Side-chain replacements in a minibinder

The target is a histidine kinase-like ATPase domain-containing protein from Geosporobacter, possibly a single domain of it.

Target sequence: MDTLNENCGLPEINKEGKILAQLNLNADIPALKIFKYYCHEIASLYLKEPDKIFEFILCSDEVFVNCIVHGYKGKGGVVNIQFELEDNYLVTYIRDFGVGICEKYLEGIPELVEDPFCENGRGLFLVNSLSSKLEIERCQDQGTLVKIYFERMC

Starting binder: MSFEELVEKYAQRLLKVGDYSEKEAIVSELMKEINNFEELYEFQKAGEERAVEAFREGDFKLFVQTLLLRVLVKIMFLERLAEELEEEENQ

Structure prediction before any mutation:
Amino acid sequence: MDTLNENCGLPEINKEGKILAQLNLNADIPALKIFKYYCHEIASLYLKEPDKIFEFILCSDEVFVNCIVHGYKGKGGVVNIQFELEDNYLVTYIRDFGVGICEKYLEGIPELVEDPFCENGRGLFLVNSLSSKLEIERCQDQGTLVKIYFERMC
Amino acid sequence: MSFEELVEKYAQRLLKVGDYSEKEAIVSELMKEINNFEELYEFQKAGEERAVEAFREGDFKLFVQTLLLRVLVKIMFLERLAEELEEEENQ
């Protein structure tokens, strides 16, 4: 099973998961509108509270924007997206093939960054605080897989 | 009003309301002051400095609201740009 962890792509079907949708988008500004539309429709179906719907969309948008600005440095690239139901969670998988996420996110202490467009830890701190769980995996071959979990409320 | 003053004003306003729809409306009002990438850059810079200051002072509620402000402004700016690009494509 080591191969499954090393692939860092879209997950294989697990016994408890149900894939709701899969998207391949370019990491660019026009695609942000498309991405937000899917996030809104998925969240509206499976999350009940308006605040949680808002937070789901915001967190997912922030991660996608990170792919545009930090992962691909504005040059574009493939983003694989999957929405899934896992146990009591609505989960968003976002996989890019860019330069990867700065490990300073894991250190937790914010330091002043001179170029705010190159900063990539502050938004993920917010995502972690608003979501039920955030998992970030730097892929061995290239890029990053981000998993954003929102607990469903009946 | 300087970008430092805008960050302070709007972060404090976000702190005073609990409803995301009200927060979104407040940030939408602010977006009238941010019209290009240079202004976005200056706002994000001011917001970063304010967030670090709030964290160092132990004002973690303001820290979180300042982070939210920066993220919402960034996303709303990019969404507005996406709409502008779509309109250009359709003309």

All structures and binding outcomes here come from computation, not from experiment.

Q: The first mutant changes the binder's glutamate 49 to glutamine, lysine 74 to tyrosine and alanine 82 to glutamine. Glu49 has no steady contact, Lys74 pairs with target Glu62 and touches Val65, and Ala82 meets target Ile29. How does it fare?

A: The calculation strongly disfavors it and finds no reliable placement. A lost salt bridge or added bulk could be responsible. The starting design remains the running best.

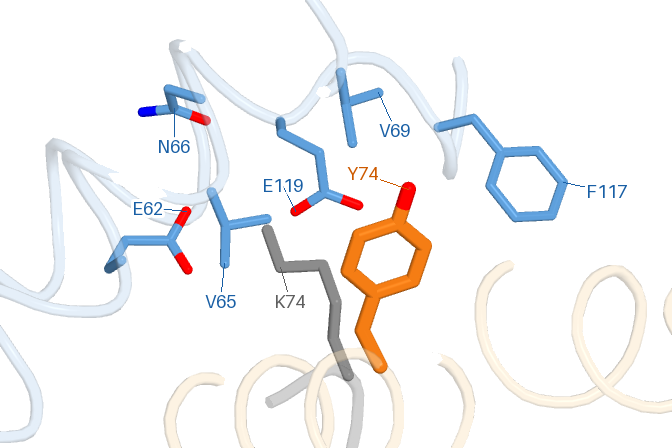
Lysine 74 to tyrosine near target Glu62, Val65 and Glu119, with the old side chain gray, the new one orange and target residues blue. Dashes in these pictures mark polar contacts in a single prediction; the text follows the consensus of the predictions, so the two can differ.

Q: Binder Phe55 rests on Pro110 in a target loop. What does phenylalanine 55 to tyrosine do?

A: Predicted binding is about the same, so the replacement is not kept. The ring still meets Pro110, and the hydroxyl seems to add little.

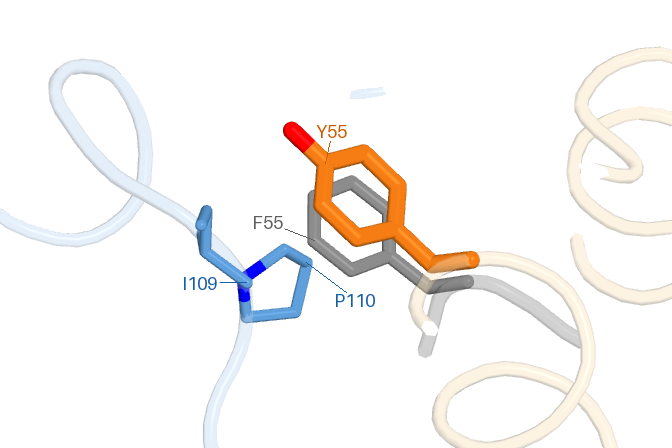
Phenylalanine 55 to tyrosine beside target Ile109 and Pro110.

Q: What about leucine 78 to isoleucine, where the binder touches target Ile29 and Val65?

A: This mutant is predicted to bind far worse. Ile78 keeps Ile29 but trades Val65 for Leu32, while binder Lys74 gains a hydrogen bond to target Asn66. Branching nearer the backbone may fit this hydrophobic patch poorly.

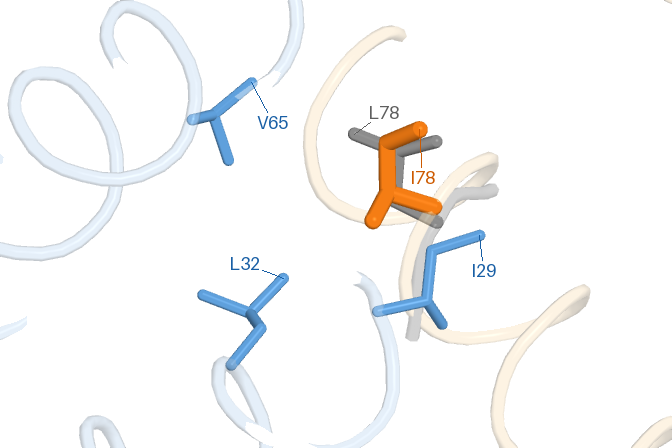
Leucine 78 to isoleucine among target Ile29, Leu32 and Val65.

Q: Next come aspartate 19 to proline, phenylalanine 37 to tryptophan and glutamate 79 to alanine. Binder Asp19 lies near target Asp51, Phe37 has no steady partner, and Glu79 pairs with target Lys36 close to Asp61. What follows?

A: The combination is heavily disfavored by the calculation. The binder shifts: Trp37 reaches target Ile29, Pro19 only grazes Asp51, and Ala79 has no lasting contact. Binder Tyr20 loses its hydrogen bond to target Glu55, and binder Leu85 leaves Ile29. These losses may outweigh any relief of charge repulsion.

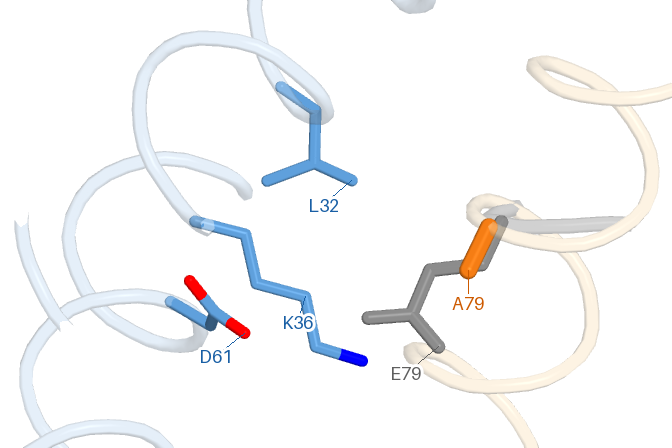
Glutamate 79 to alanine near target Leu32, Lys36 and Asp61.

Q: Binder Leu72 lies against target Leu58. What happens with leucine 72 to valine?

A: Predicted binding is much worse, with no dependable model of the complex. Valine is also hydrophobic, but probably too short to fill this space.

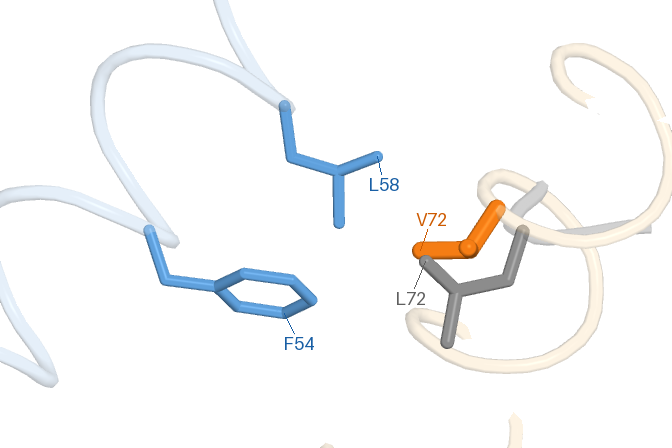
Leucine 72 to valine beside target Phe54 and Leu58.

Q: How does alanine 82 to leucine affect the binder at its contact with target Ile29?

A: The calculation strongly disfavors it and cannot settle on a placement. Like the earlier glutamine, leucine is larger than alanine, which suggests that the helices leave little room here.

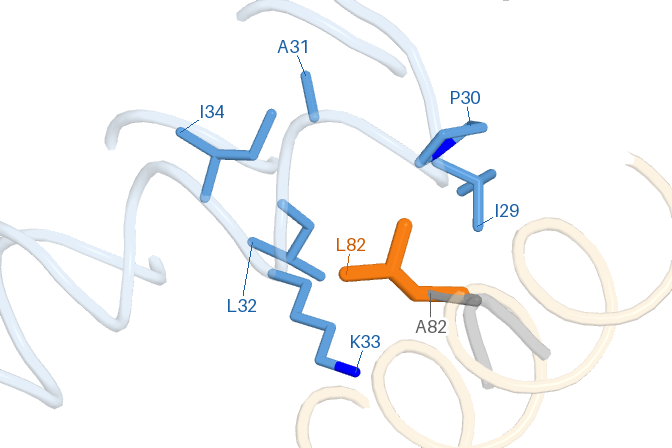
Alanine 82 to leucine, overlaid on the earlier design's pose, near target Ile29, Pro30 and Lys33.

Q: This mutant combines glutamate 24 to glutamine, lysine 74 to leucine and isoleucine 75 to arginine. The original residues touch target Phe54, Glu62 with Val65, and Asp61, respectively. What is the outcome?

A: It is predicted to bind far worse, and its position on the target is uncertain. The salt bridge from binder Lys74 is again removed, but the accompanying replacements could also be responsible.

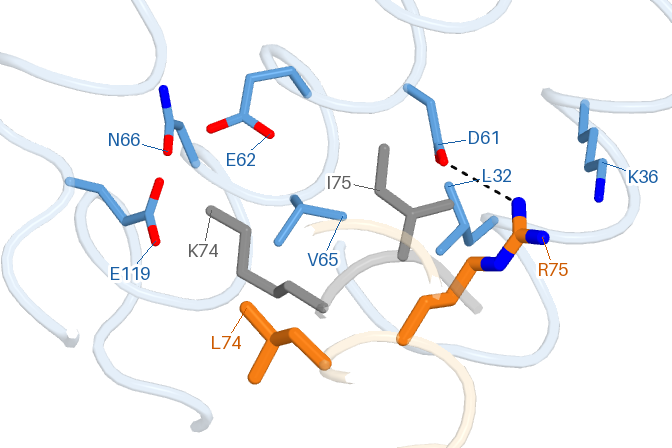
Isoleucine 75 to arginine and lysine 74 to leucine near target Asp61, Glu62 and Val65.

Q: Consider tyrosine 41 to asparagine, glutamine 44 to lysine and glutamate 48 to arginine. Of these binder residues, only Glu48 has steady contacts: near target Glu119, it pairs with Arg122 and hydrogen-bonds to the Val113 backbone. How do they fare?

A: The calculation disfavors the mutant by a wide margin. Asn41 and Lys44 find no partners, Arg48 places positive charge against target Arg122, and binder Leu85 loses target Ile29. Exchanging attraction for repulsion is a plausible cause, though it is not tested alone.

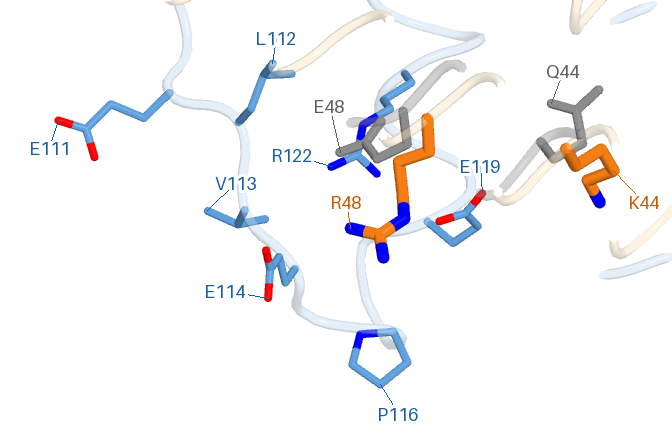
Glutamate 48 to arginine and glutamine 44 to lysine near target Val113, Glu119 and Arg122.

Q: Binder Leu67 sits against target Arg122 and Phe125. What comes of leucine 67 to alanine?

A: The mutant is predicted to bind much worse, and no trustworthy arrangement emerges. A methyl group likely leaves a gap where leucine covers the target.

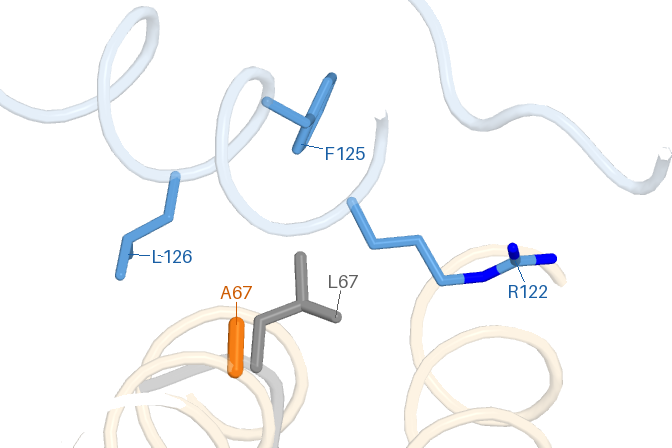
Leucine 67 to alanine near target Arg122, Phe125 and Leu126.

Q: Binder Glu79 forms a salt bridge with target Lys36 and lies near Asp61. What does glutamate 79 to leucine do?

A: It is favored by the calculation and becomes the running best. Leu79 nestles against target Leu32, Lys33 and Lys36, while binder Ala82 and Glu83 gain contact with Lys33. Lysine has a long hydrocarbon stem, so hydrophobic packing, plus relief from Asp61's charge, may outweigh the lost bridge. The earlier alanine lacks this reach.

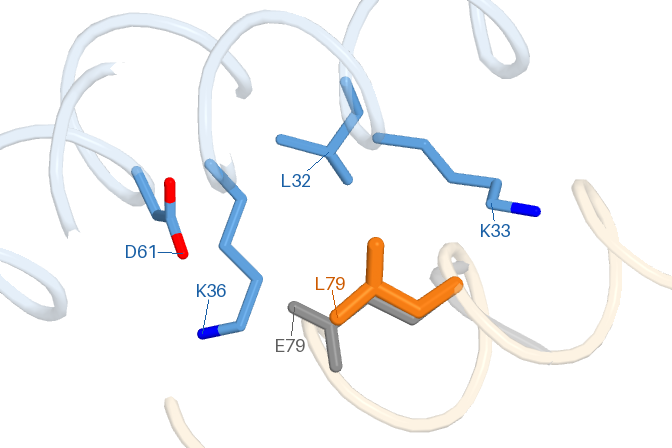
Glutamate 79 to leucine among target Leu32, Lys33, Lys36 and Asp61.

Q: The running best now receives glutamate 24 to aspartate, isoleucine 75 to valine and leucine 79 to methionine. The old residues touch target Phe54, Asp61, and the patch of Leu32, Lys33 and Lys36, respectively. What is the result?

A: The mutant is predicted to bind worse and is dropped. All three positions keep their partners, and binder Phe55 and Phe63 gain target Leu112, so the contacts do not explain the decline.

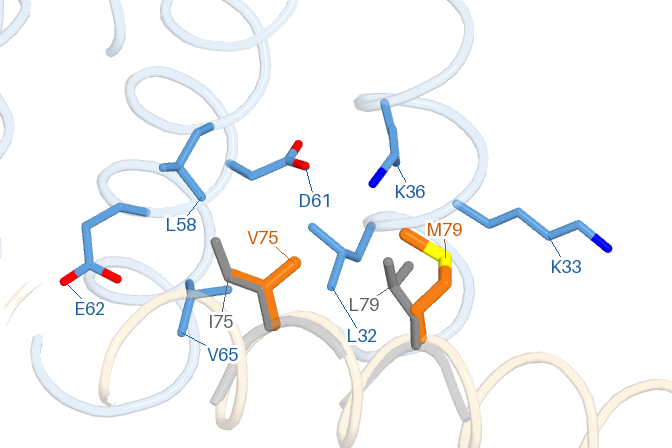
Leucine 79 to methionine and isoleucine 75 to valine near target Leu32, Lys36 and Asp61.

Q: What about glutamine 44 to methionine, valine 52 to aspartate and valine 64 to leucine? In the running best, Gln44 touches target Pro116, Val52 brushes target residues 110 to 112 and Arg122, and Val64 grazes target Leu126.

A: This mutant is predicted to bind better, and all three replacements join Leu79 in the running best. Asp52 forms a salt bridge with target Arg122, Leu64 reaches Phe125, and Met44 only skims Pro116 and Glu119. Binder Leu67 gives up Phe125, while binder Leu85 gains target Pro30. The charge pair and longer hydrophobic side chain may both help, but neither is isolated.

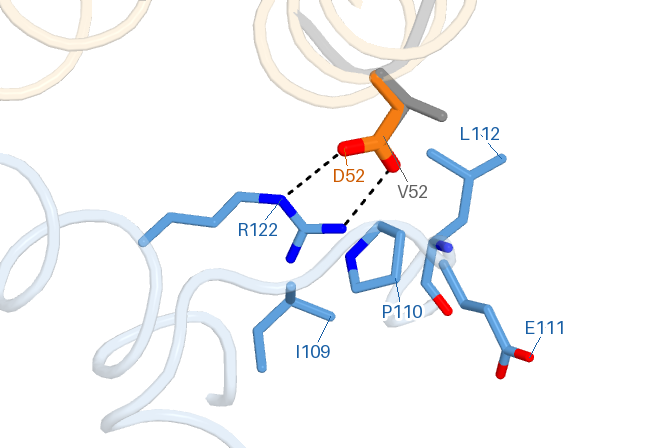
Valine 52 to aspartate near target Pro110, Leu112 and Arg122.

Q: Binder Leu85 covers target Ile29 and Pro30. How does leucine 85 to isoleucine compare?

A: The calculation shows essentially no change, and Leu85 stays. Isoleucine keeps both contacts, suggesting that shape matters less here than at binder position 78.

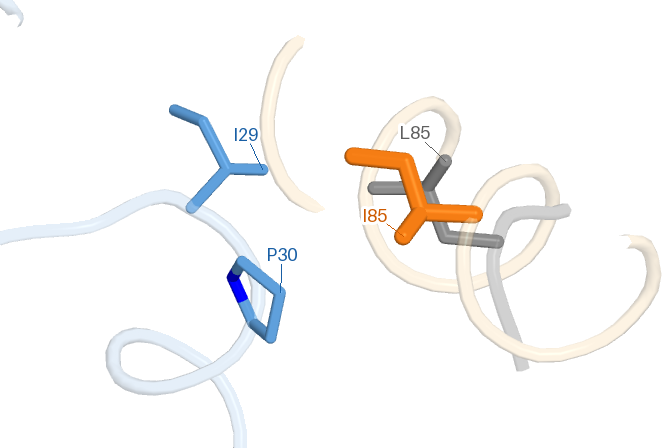
Leucine 85 to isoleucine beside target Ile29 and Pro30.

Q: Now take glutamate 24 to glutamine, tyrosine 41 to phenylalanine and arginine 70 to valine. In the running best, Glu24 touches target Phe54, Tyr41 meets Pro116, and Arg70 pairs with Glu119. What happens?

A: Predicted binding holds roughly level, and the replacements are not kept. Gln24 only brushes Phe54, while Phe41 and Val70 have no steady partners. Binder Ile75 gains target Glu62, and binder Leu85 loses target Ile29. The lost contacts may be minor, or the changes may offset each other.

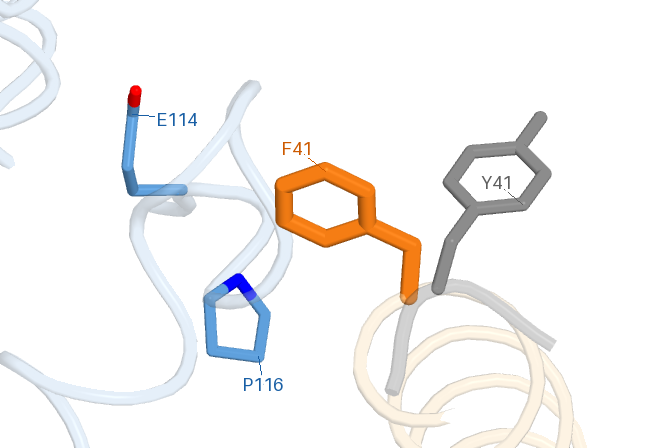
Tyrosine 41 to phenylalanine near target Glu114 and Pro116.

Q: Binder Arg70 forms a salt bridge with target Glu119. What does arginine 70 to asparagine do alone?

A: The calculation rates it about equal, leaving the running best unchanged. Asn70 has no lasting contact, so the bridge appears dispensable, perhaps because binder Lys74 also pairs with Glu119 in the running best.

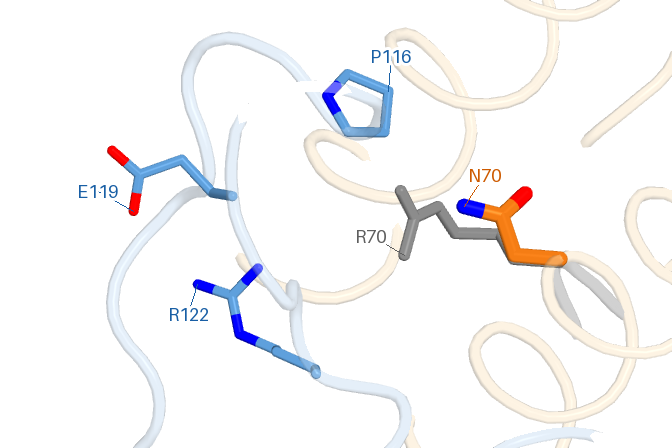
Arginine 70 to asparagine near target Pro116, Glu119 and Arg122.

The overall best design carries glutamine 44 to methionine, valine 52 to aspartate, valine 64 to leucine and glutamate 79 to leucine. It is predicted to bind far better than the start, with a confidently modelled interface.

Final binder: MSFEELVEKYAQRLLKVGDYSEKEAIVSELMKEINNFEELYEFMKAGEERADEAFREGDFKLFLQTLLLRVLVKIMFLLRLAEELEEEENQ

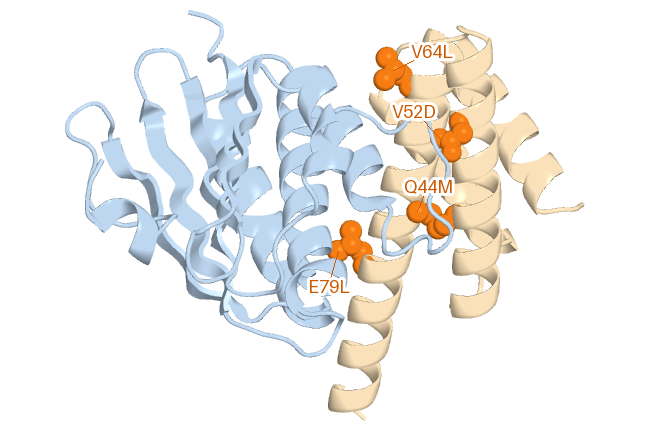
The final complex, with the target pale blue, the binder pale orange and side chains that differ from the start as orange spheres.

For this target, the predictions favor a closely fitted hydrophobic face on the binder's fourth helix. They support leucine at binder position 67 against target Arg122 and Leu126, at 72 against Phe54 and Leu58, at 78 against Ile29, Leu32 and Val65, and at 79 against Leu32 and the lysine stems. Binder position 82 appears to need a small residue, while 85 accepts leucine or isoleucine.

Evidence from combined replacements is less direct, but favors an acidic binder residue facing target Arg122, as Asp52 does, leucine at 64 against target Phe125, and lysine at 74 near target Glu62. Binder Tyr20 and Val71 also contact the target but are never varied, while positions 55 and 70 tolerate the replacements tried. The predictions argue against shortening binder Leu67 or Leu72, putting isoleucine at 78, enlarging Ala82 and, more tentatively, placing positive charge beside target Arg122.